Researcher: The target is protein E6 from Dyokappapapillomavirus: MEGYPKTIAQLAAHSNFADSHLLLPCIFCGDFLTAADVIHFDTAPLTLLWRFGFPYACCIRCCNYAGMLEAYRYFQGLIPAAWVEQITGLSLLQLDVRCVTCLRRCSLGDKLSVLWRSSDFFVVRNRLKTVCQICGDAWSAAHSS

The starting antibody Fv, numbered sequentially along each chain, is: VH: QVQLKESGPGLVAPSQSLSITCTVSGFPLFLNKVNWVRQPPGKGLEWLGMIRSDGSTSYNSALKSRLSISKDNSKSQVFLKMNSLHTDDTARYYCAREHARRLDYWGQGTTLTVSS VL: DIQMTQSPASLSASVGETVTITCRASGNIYNQLAWYQQKQGKSPQLLVYYASYLADGVPSRFSGSGSGTQYSLKINSLQPEDFGSYYCQHGDDNTWTFGGGTKLEIK

Folding the sequences together gives this model.
Amino acid sequence: MEGYPKTIAQLAAHSNFADSHLLLPCIFCGDFLTAADVIHFDTAPLTLLWRFGFPYACCIRCCNYAGMLEAYRYFQGLIPAAWVEQITGLSLLQLDVRCVTCLRRCSLGDKLSVLWRSSDFFVVRNRLKTVCQICGDAWSAAHSS
Amino acid sequence: QVQLKESGPGLVAPSQSLSITCTVSGFPLFLNKVNWVRQPPGKGLEWLGMIRSDGSTSYNSALKSRLSISKDNSKSQVFLKMNSLHTDDTARYYCAREHARRLDYWGQGTTLTVSS
Amino acid sequence: DIQMTQSPASLSASVGETVTITCRASGNIYNQLAWYQQKQGKSPQLLVYYASYLADGVPSRFSGSGSGTQYSLKINSLQPEDFGSYYCQHGDDNTWTFGGGTKLEIK
């Protein structure tokens, strides 16, 4: 059973949409995704939302808003990085951790950074979150003056 | 659940000003666009203008000199002001949420009568 | 600015008939066209967007089609609840325009 495309790249290649002039809207704000939004969506990766055959994605700004709102509403606690492998039974490499601000899947380097700083992972809706190095660096640059 | 509700003065004298408030709920106003549309009795729909998420605006060129749209994100309210009213401005006034260049949710509308 | 010409201005039909309403743009609008239904005394409701996609809850007897400058709304097997007014709409980032409307009456 074939489902709808999951990524924007798959959508662009799909026979029903390959030659379309379809502008892809953000599900939250309704603005059409920029090139930067498209790259972020597929590299995170995030999954297209389909409503009655029409595709929706999420722009970077609304990803930030949605991620922070989810963390605020559904925060459950912290797990120290030093204990996370013992508590979960998974290695740091195996752990699926998303960035709380941009929703990108965190790299091993992002997860190791939490450990090296002796910091904690957030627990939100039974899932681990942190601030990825890209978002952390952007915050630091904005506040270093 | 997305909702929009207009409230206005109902009856206004010619040459006076109109102020209508659109109160929204179920979506974050600071991320979304809102449009104003009016409908004179027995006539079609006429677009008045829009306010974007960043507060910038665009207006129907025929009415631009008399229109002002603003919002207060913290109160979830959008405001339509129209100066120098004429009897031709008698209409039902709607606010509607814009999503991907279409109006997916509309308020119930509020009637303005411009009469001496 | 894009101008929208909607026809017919009024239309009478019987329950069970198929009707078609057309909207012509003064230039290519690349399927950026929506259709709205307005029942007497009610607010307009979104019916079709991006020329051919049905809004949530809209019966499959409604269909939109077209490309370039010419677009149509088709109602198959007309039901009593379908009569009212219909409007097409085009908009870009700056300017929005409605068609003149079509009043659909039951014979």

Modeller: All structures and effects on binding discussed here are computed predictions, not measurements.

Researcher: The first step is heavy-chain R102N + light-chain D56A. R102, in CDR-H3, hydrogen-bonds to target Y56, while D56, in CDR-L2, grazes target F52. What happens?

Modeller: The pair is predicted to be severely damaging, so the starting design stays. No reliable pose emerges. The shorter asparagine may not reach target Y56, but the two edits cannot be judged separately.

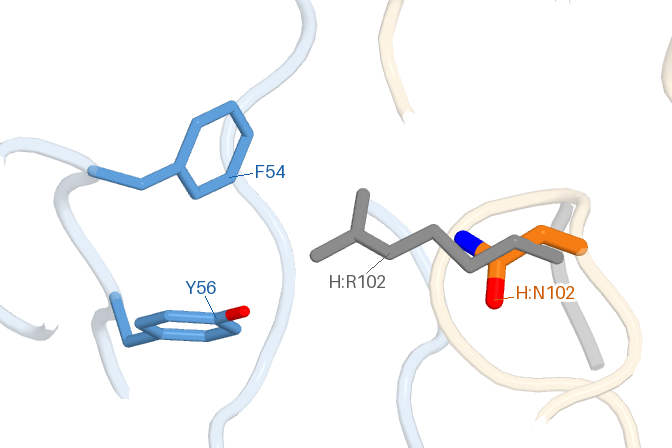
Heavy-chain R102N beside target F54 and Y56, with the old side chain gray, the new one orange and target residues blue. The close-ups each come from a single predicted structure, whose polar contacts are dashed; the text follows the consensus of the predictions, so the two can differ.

Researcher: What about light-chain Y53I? This CDR-L2 tyrosine rests against target G53 and F54.

Modeller: It underperforms in silico and is dropped. Its placement is uncertain, though a branched isoleucine plausibly covers this glycine and aromatic patch less well than a flat ring.

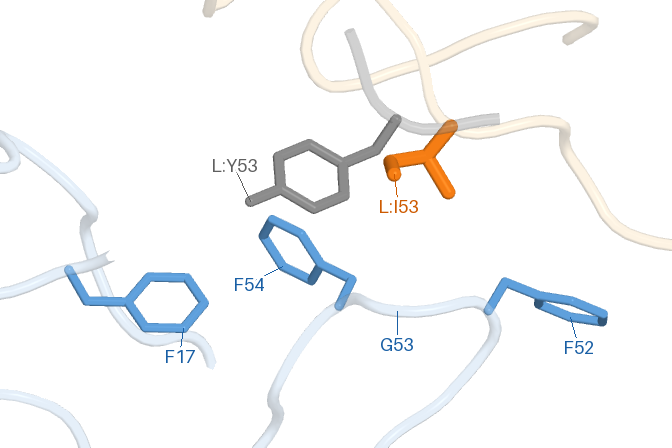
Light-chain Y53I with target F17, F52, G53 and F54.

Researcher: Light-chain G91A + T95S changes CDR-L3 residues that have no consistent contact with the target. Does it matter?

Modeller: This is a better predicted binder and becomes the best design so far. Neither new residue engages the target steadily, so their contacts don't explain the gain. Alanine might stiffen the loop, but either edit could be responsible.

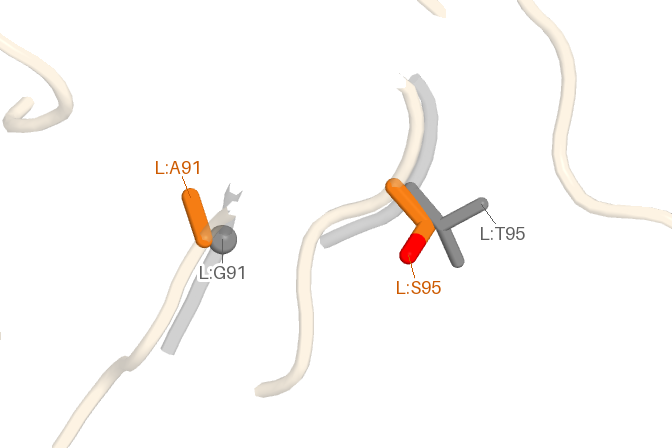
Light-chain G91A + T95S, with no target residue near enough to draw.

Researcher: Building on that, light-chain Y49L replaces a framework tyrosine lying against target F54. How does it fare?

Modeller: It is predicted to be tolerated, with no real advantage, and is not kept. Leucine still meets target F54, suggesting that a nonpolar side chain can do this job without a ring. Heavy-chain R102 loses its hydrogen bond to target Y56 at no evident net cost.

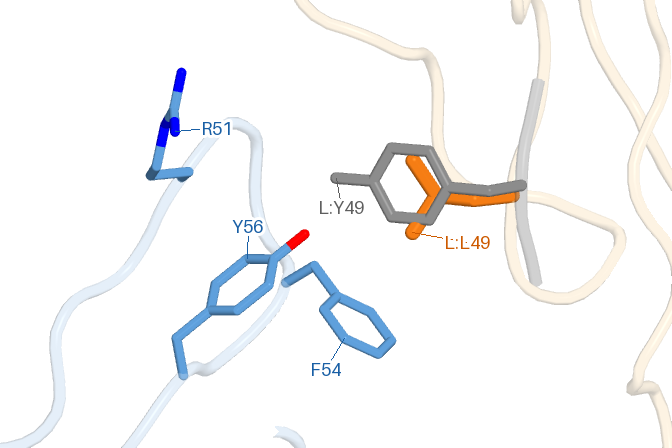
Light-chain Y49L near target R51, F54 and Y56.

Researcher: And light-chain Y49P + D56N, where the old residues respectively contact target F54 and brush target F52?

Modeller: That brings a large predicted loss and is discarded. The complex has no dependable arrangement. Proline could distort the framework strand leading into CDR-L2, although D56N may contribute.

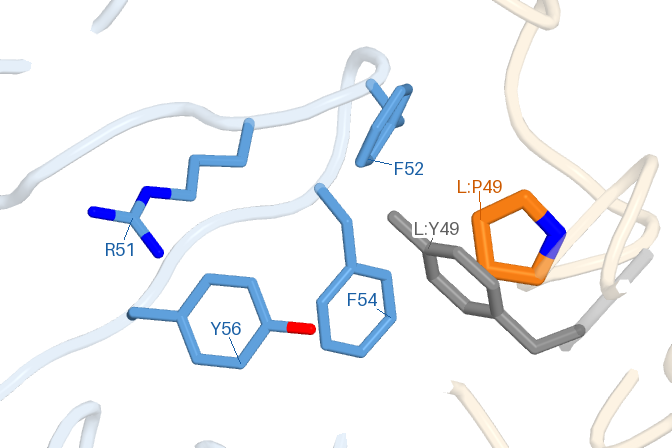
Light-chain Y49P with target R51, F52, F54 and Y56.

Researcher: What does light-chain Y49D do alone, at that same contact with target F54?

Modeller: It underperforms badly in silico, so tyrosine stays. The new contacts cannot be assigned with confidence. Given the leucine result, the likely problem is burying a short, charged side chain against a hydrophobic ring.

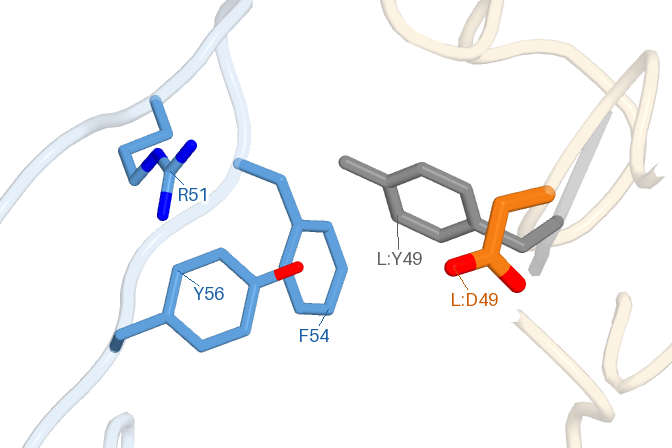
Light-chain Y49D alongside target R51, F54 and Y56.

Researcher: Next door in CDR-L2, light-chain Y50 hydrogen-bonds to the backbone of target S20 and leans on target L22 and F54. How does Y50W compare?

Modeller: It is a poorer predicted binder and is set aside. Tryptophan retains only the target F54 contact, although light-chain D56 gains a salt bridge to target R51. The larger ring may fit this space awkwardly.

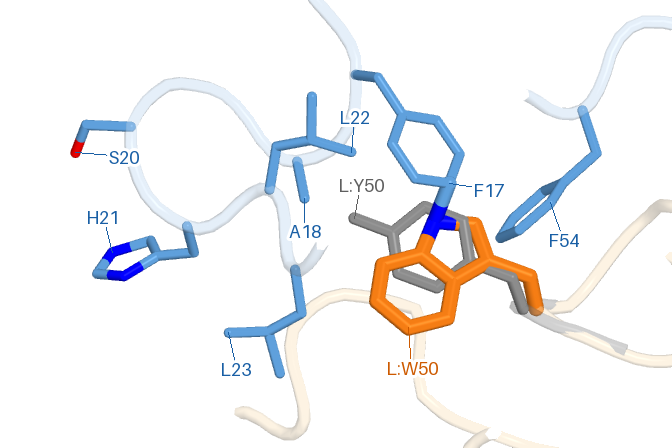
Light-chain Y50W among target F17, A18, S20, H21, L22, L23 and F54.

Researcher: Consider heavy-chain A100P + light-chain Y49W. A100, in CDR-H3, sits against target P25 and F32 and shares a backbone hydrogen bond with target G30. Y49 touches target F54.

Modeller: The predicted loss is large, and neither edit is kept. No trustworthy pose results. Proline lacks the backbone NH that the bond to target G30 may need, and tryptophan could crowd its neighbours. Either might be to blame.

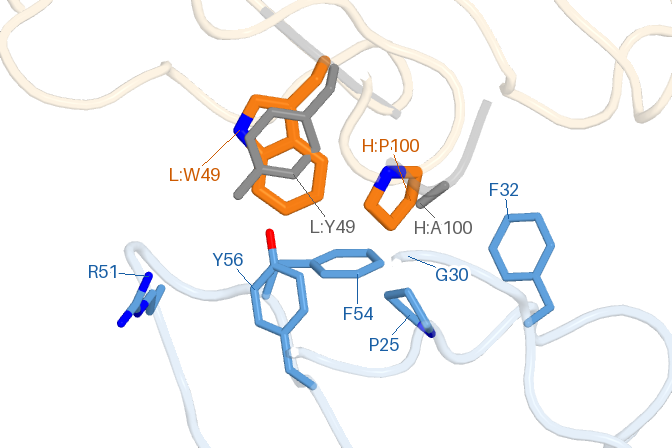
Heavy-chain A100P + light-chain Y49W with target P25, G30, F32, R51, F54 and Y56.

Researcher: How about heavy-chain F30L + light-chain Y50V? F30, in CDR-H1, contacts target Y65, and Y50 still reaches target S20, L22 and F54.

Modeller: The pair comes out about level in silico and is not adopted. Leucine only skims target R61, valine holds on to target F54, and light-chain D56 again pairs with target R51. That salt bridge might offset lost contacts, though it did not rescue the bulkier tryptophan.

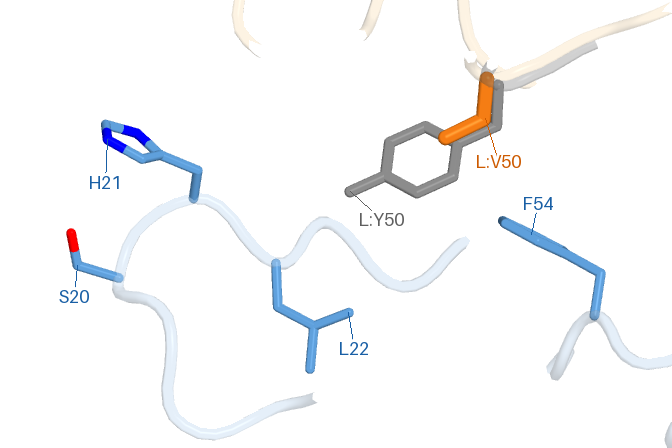
Light-chain Y50V beside target S20, H21, L22 and F54.

Researcher: Heavy-chain K33, in CDR-H1, forms a salt bridge with target D31, and light-chain Y53 covers target G53 and F54. What comes of heavy-chain K33D + light-chain Y53W?

Modeller: A far poorer predicted binder, which is rejected. Its binding geometry is unresolved. Aspartate would be expected to repel target D31, but the tryptophan's share of the loss is unknown.

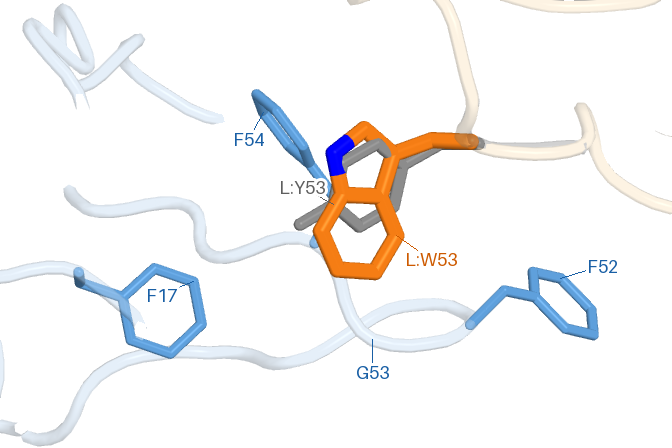
Light-chain Y53W, overlaid on the earlier design's pose, with target F17, F52, G53 and F54.

Researcher: In the best design so far, heavy-chain H99 in CDR-H3 lies against target C29 and G30. What does H99Y do?

Modeller: It outperforms that design in silico and is carried forward. Tyrosine keeps those contacts, adds packing against target I27 and Y56, and hydrogen-bonds to the backbone of target C26 and I27. A longer ring with a polar tip seems to suit a loop offering both nonpolar surface and exposed backbone.

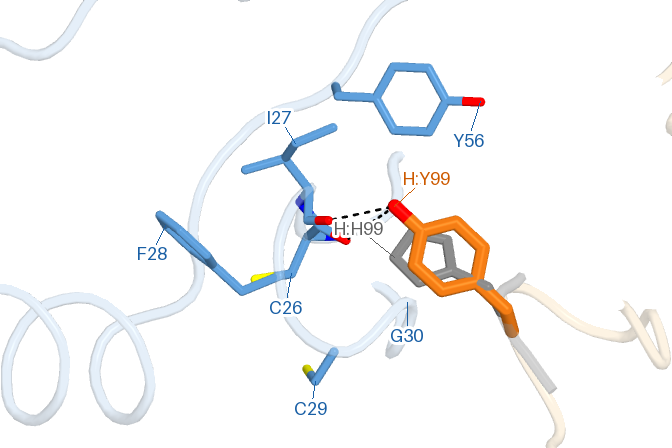
Heavy-chain H99Y with target C26 through G30 and Y56.

Researcher: Then comes heavy-chain N32F + Y99H. N32, in CDR-H1, hydrogen-bonds to the backbone of target C29, and Y99 has the contacts you just described.

Modeller: The combination is predicted to be neutral, so the best design so far stands. Phenylalanine settles against target F28 and C29, and heavy-chain P28 now meets target Y65. Histidine bonds to the backbone of target C26, I27, F28 and G30 and contacts target C29, G30 and Y56, but lacks the packing against target I27. A benefit from phenylalanine may cancel the cost of giving up tyrosine.

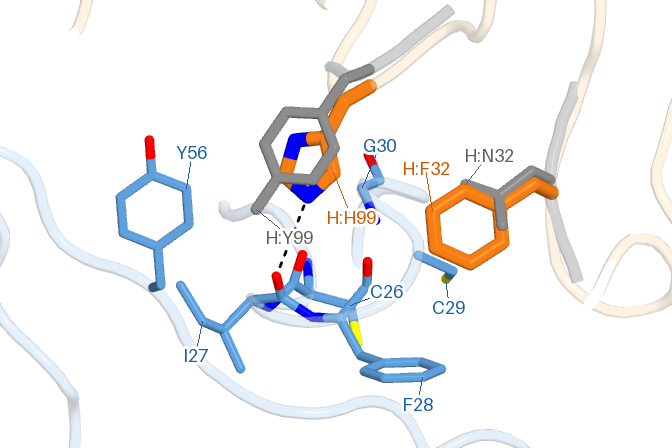
Heavy-chain N32F + Y99H around target C26 through G30 and Y56.

Researcher: What of heavy-chain A100P + light-chain Y30L? A100 still touches target P25 and F32 and bonds to the backbone of target G30. Y30, in CDR-L1, rests on target H21.

Modeller: This step is predicted to be highly damaging and is dropped. There is no convincing pose to inspect. Both variants containing this proline fare badly, which casts suspicion on it, but neither isolates it.

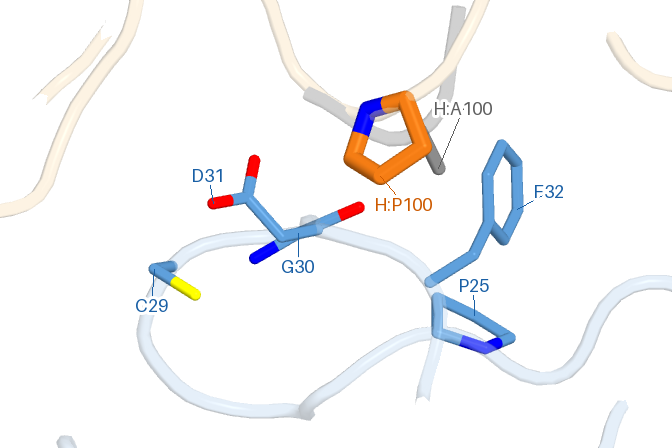
Heavy-chain A100P, superimposed on the earlier design's pose, with target P25 and C29 through F32.

Researcher: Light-chain Y50 now contacts just target L22 and F54. How does Y50K turn out?

Modeller: It strongly underperforms in silico, and tyrosine remains. Lysine still reaches target F54 but leaves target L22, and heavy-chain R102 loses its bond to target Y56. Similar losses are tolerated in earlier steps, so a charge on this hydrophobic patch is the likelier cause.

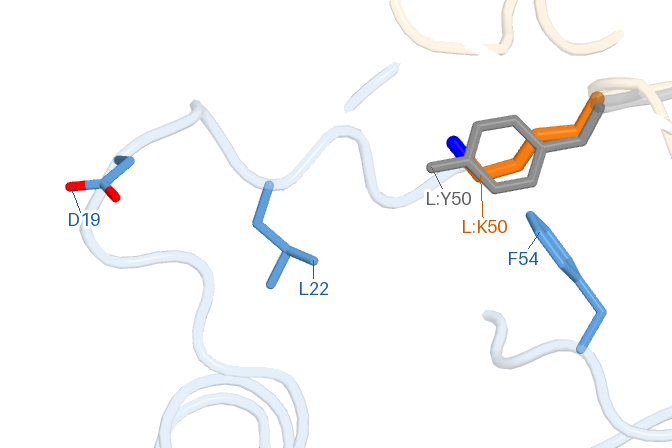
Light-chain Y50K near target D19, L22 and F54.

Researcher: And light-chain Q32K + Y50R? Q32, in CDR-L1, has only glancing contact with target L23 and F32, while Y50 sits on target L22 and F54.

Modeller: A large predicted loss rules the pair out. The antibody cannot be placed reliably. Added positive charge beside nonpolar residues is a plausible cause, consistent with light-chain Y50K, though the edits are not separated.

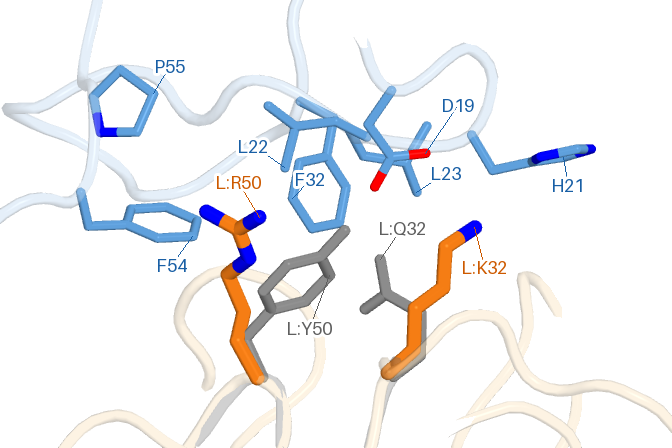
Light-chain Q32K + Y50R, laid over the earlier design's pose, with target residues including L22, L23, F32 and F54.

Researcher: What happens with heavy-chain N32F + E98I? N32 bonds to the backbone of target C29, which E98 in CDR-H3 only brushes.

Modeller: The pair is predicted to be advantageous and gives the new best design so far. Phenylalanine nestles against target F28 and C29, while isoleucine remains at the fringe of target C29. Elsewhere, heavy-chain P28 meets target Y65, heavy-chain F30 bonds through its backbone to target R61, and heavy-chain A100 presses against target G30. Extra nonpolar packing and removal of a possibly buried charge could both help, so neither edit gets sole credit.

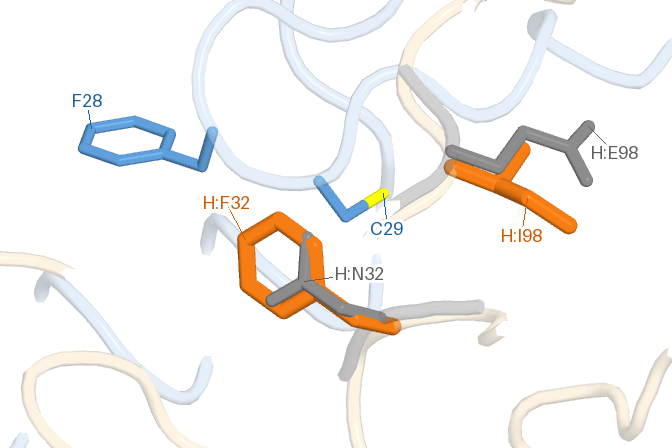
Heavy-chain N32F + E98I beside target F28 and C29.

Researcher: Light-chain D56 now has a salt bridge to target R51, and light-chain N94, in CDR-L3, makes no lasting contact. What does D56E + N94Y do?

Modeller: Predicted binding is essentially unchanged, and the edits are not kept. Neither new residue holds a steady contact with the target, which suggests the salt bridge is dispensable.

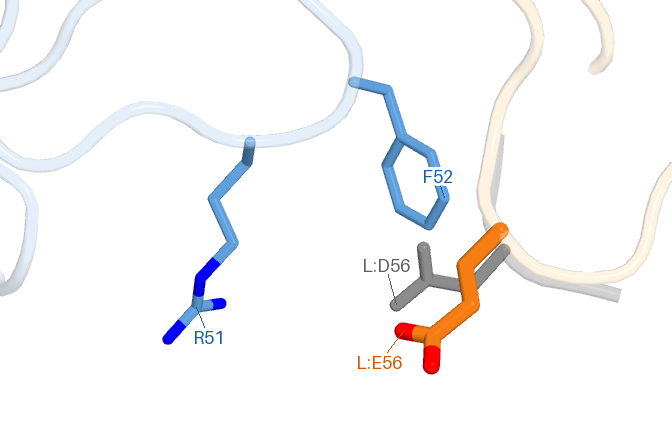
Light-chain D56E with target R51 and F52.

Researcher: Which design is best overall?

Modeller: The one carrying heavy-chain N32F + E98I + H99Y and light-chain G91A + T95S. It is a far better predicted binder than the start, with an interface modelled at moderate confidence: VH: QVQLKESGPGLVAPSQSLSITCTVSGFPLFLFKVNWVRQPPGKGLEWLGMIRSDGSTSYNSALKSRLSISKDNSKSQVFLKMNSLHTDDTARYYCARIYARRLDYWGQGTTLTVSS VL: DIQMTQSPASLSASVGETVTITCRASGNIYNQLAWYQQKQGKSPQLLVYYASYLADGVPSRFSGSGSGTQYSLKINSLQPEDFGSYYCQHADDNSWTFGGGTKLEIK

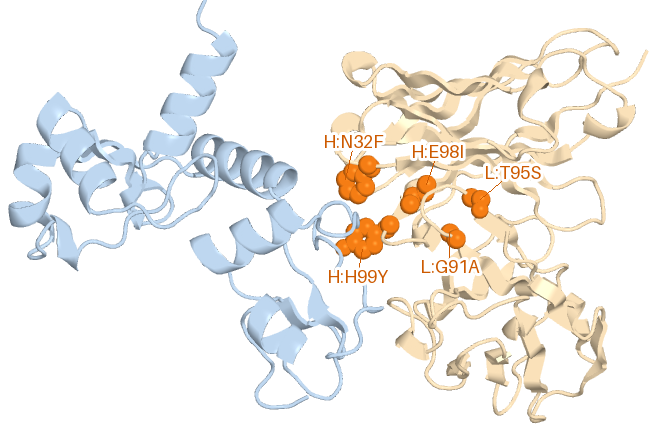
The whole final complex, with the target pale blue, the binder pale orange and side chains that differ from the start as orange spheres.

Researcher: So what does this target want from a binder?

Modeller: The predictions favor aromatic packing and backbone hydrogen bonds along the target loop from C26 to F32. On the heavy chain, that means tyrosine at 99, plus phenylalanine at 32 together with isoleucine at 98. They also support retaining heavy-chain K33 opposite target D31, a small A100 against target G30, and R102 near target Y56, although those positions change only in paired edits. Heavy-chain P28, F30 and L31 cover the target helix around Y65, and heavy-chain R101 lies against target F32.

On the light chain, the predictions favor uncharged, largely nonpolar side chains around target F54: tyrosine or leucine at 49, and tyrosine at 50 and 53, with valine at 50 tolerated in one pairing. Light-chain A91 with S95 appears to help indirectly.

The clearest things to avoid, by these predictions, are charge at light-chain 49 or 50, tryptophan at light-chain 50 and isoleucine at light-chain 53. Paired edits also warn against proline at heavy-chain 100 or light-chain 49, and against an acidic side chain facing target D31.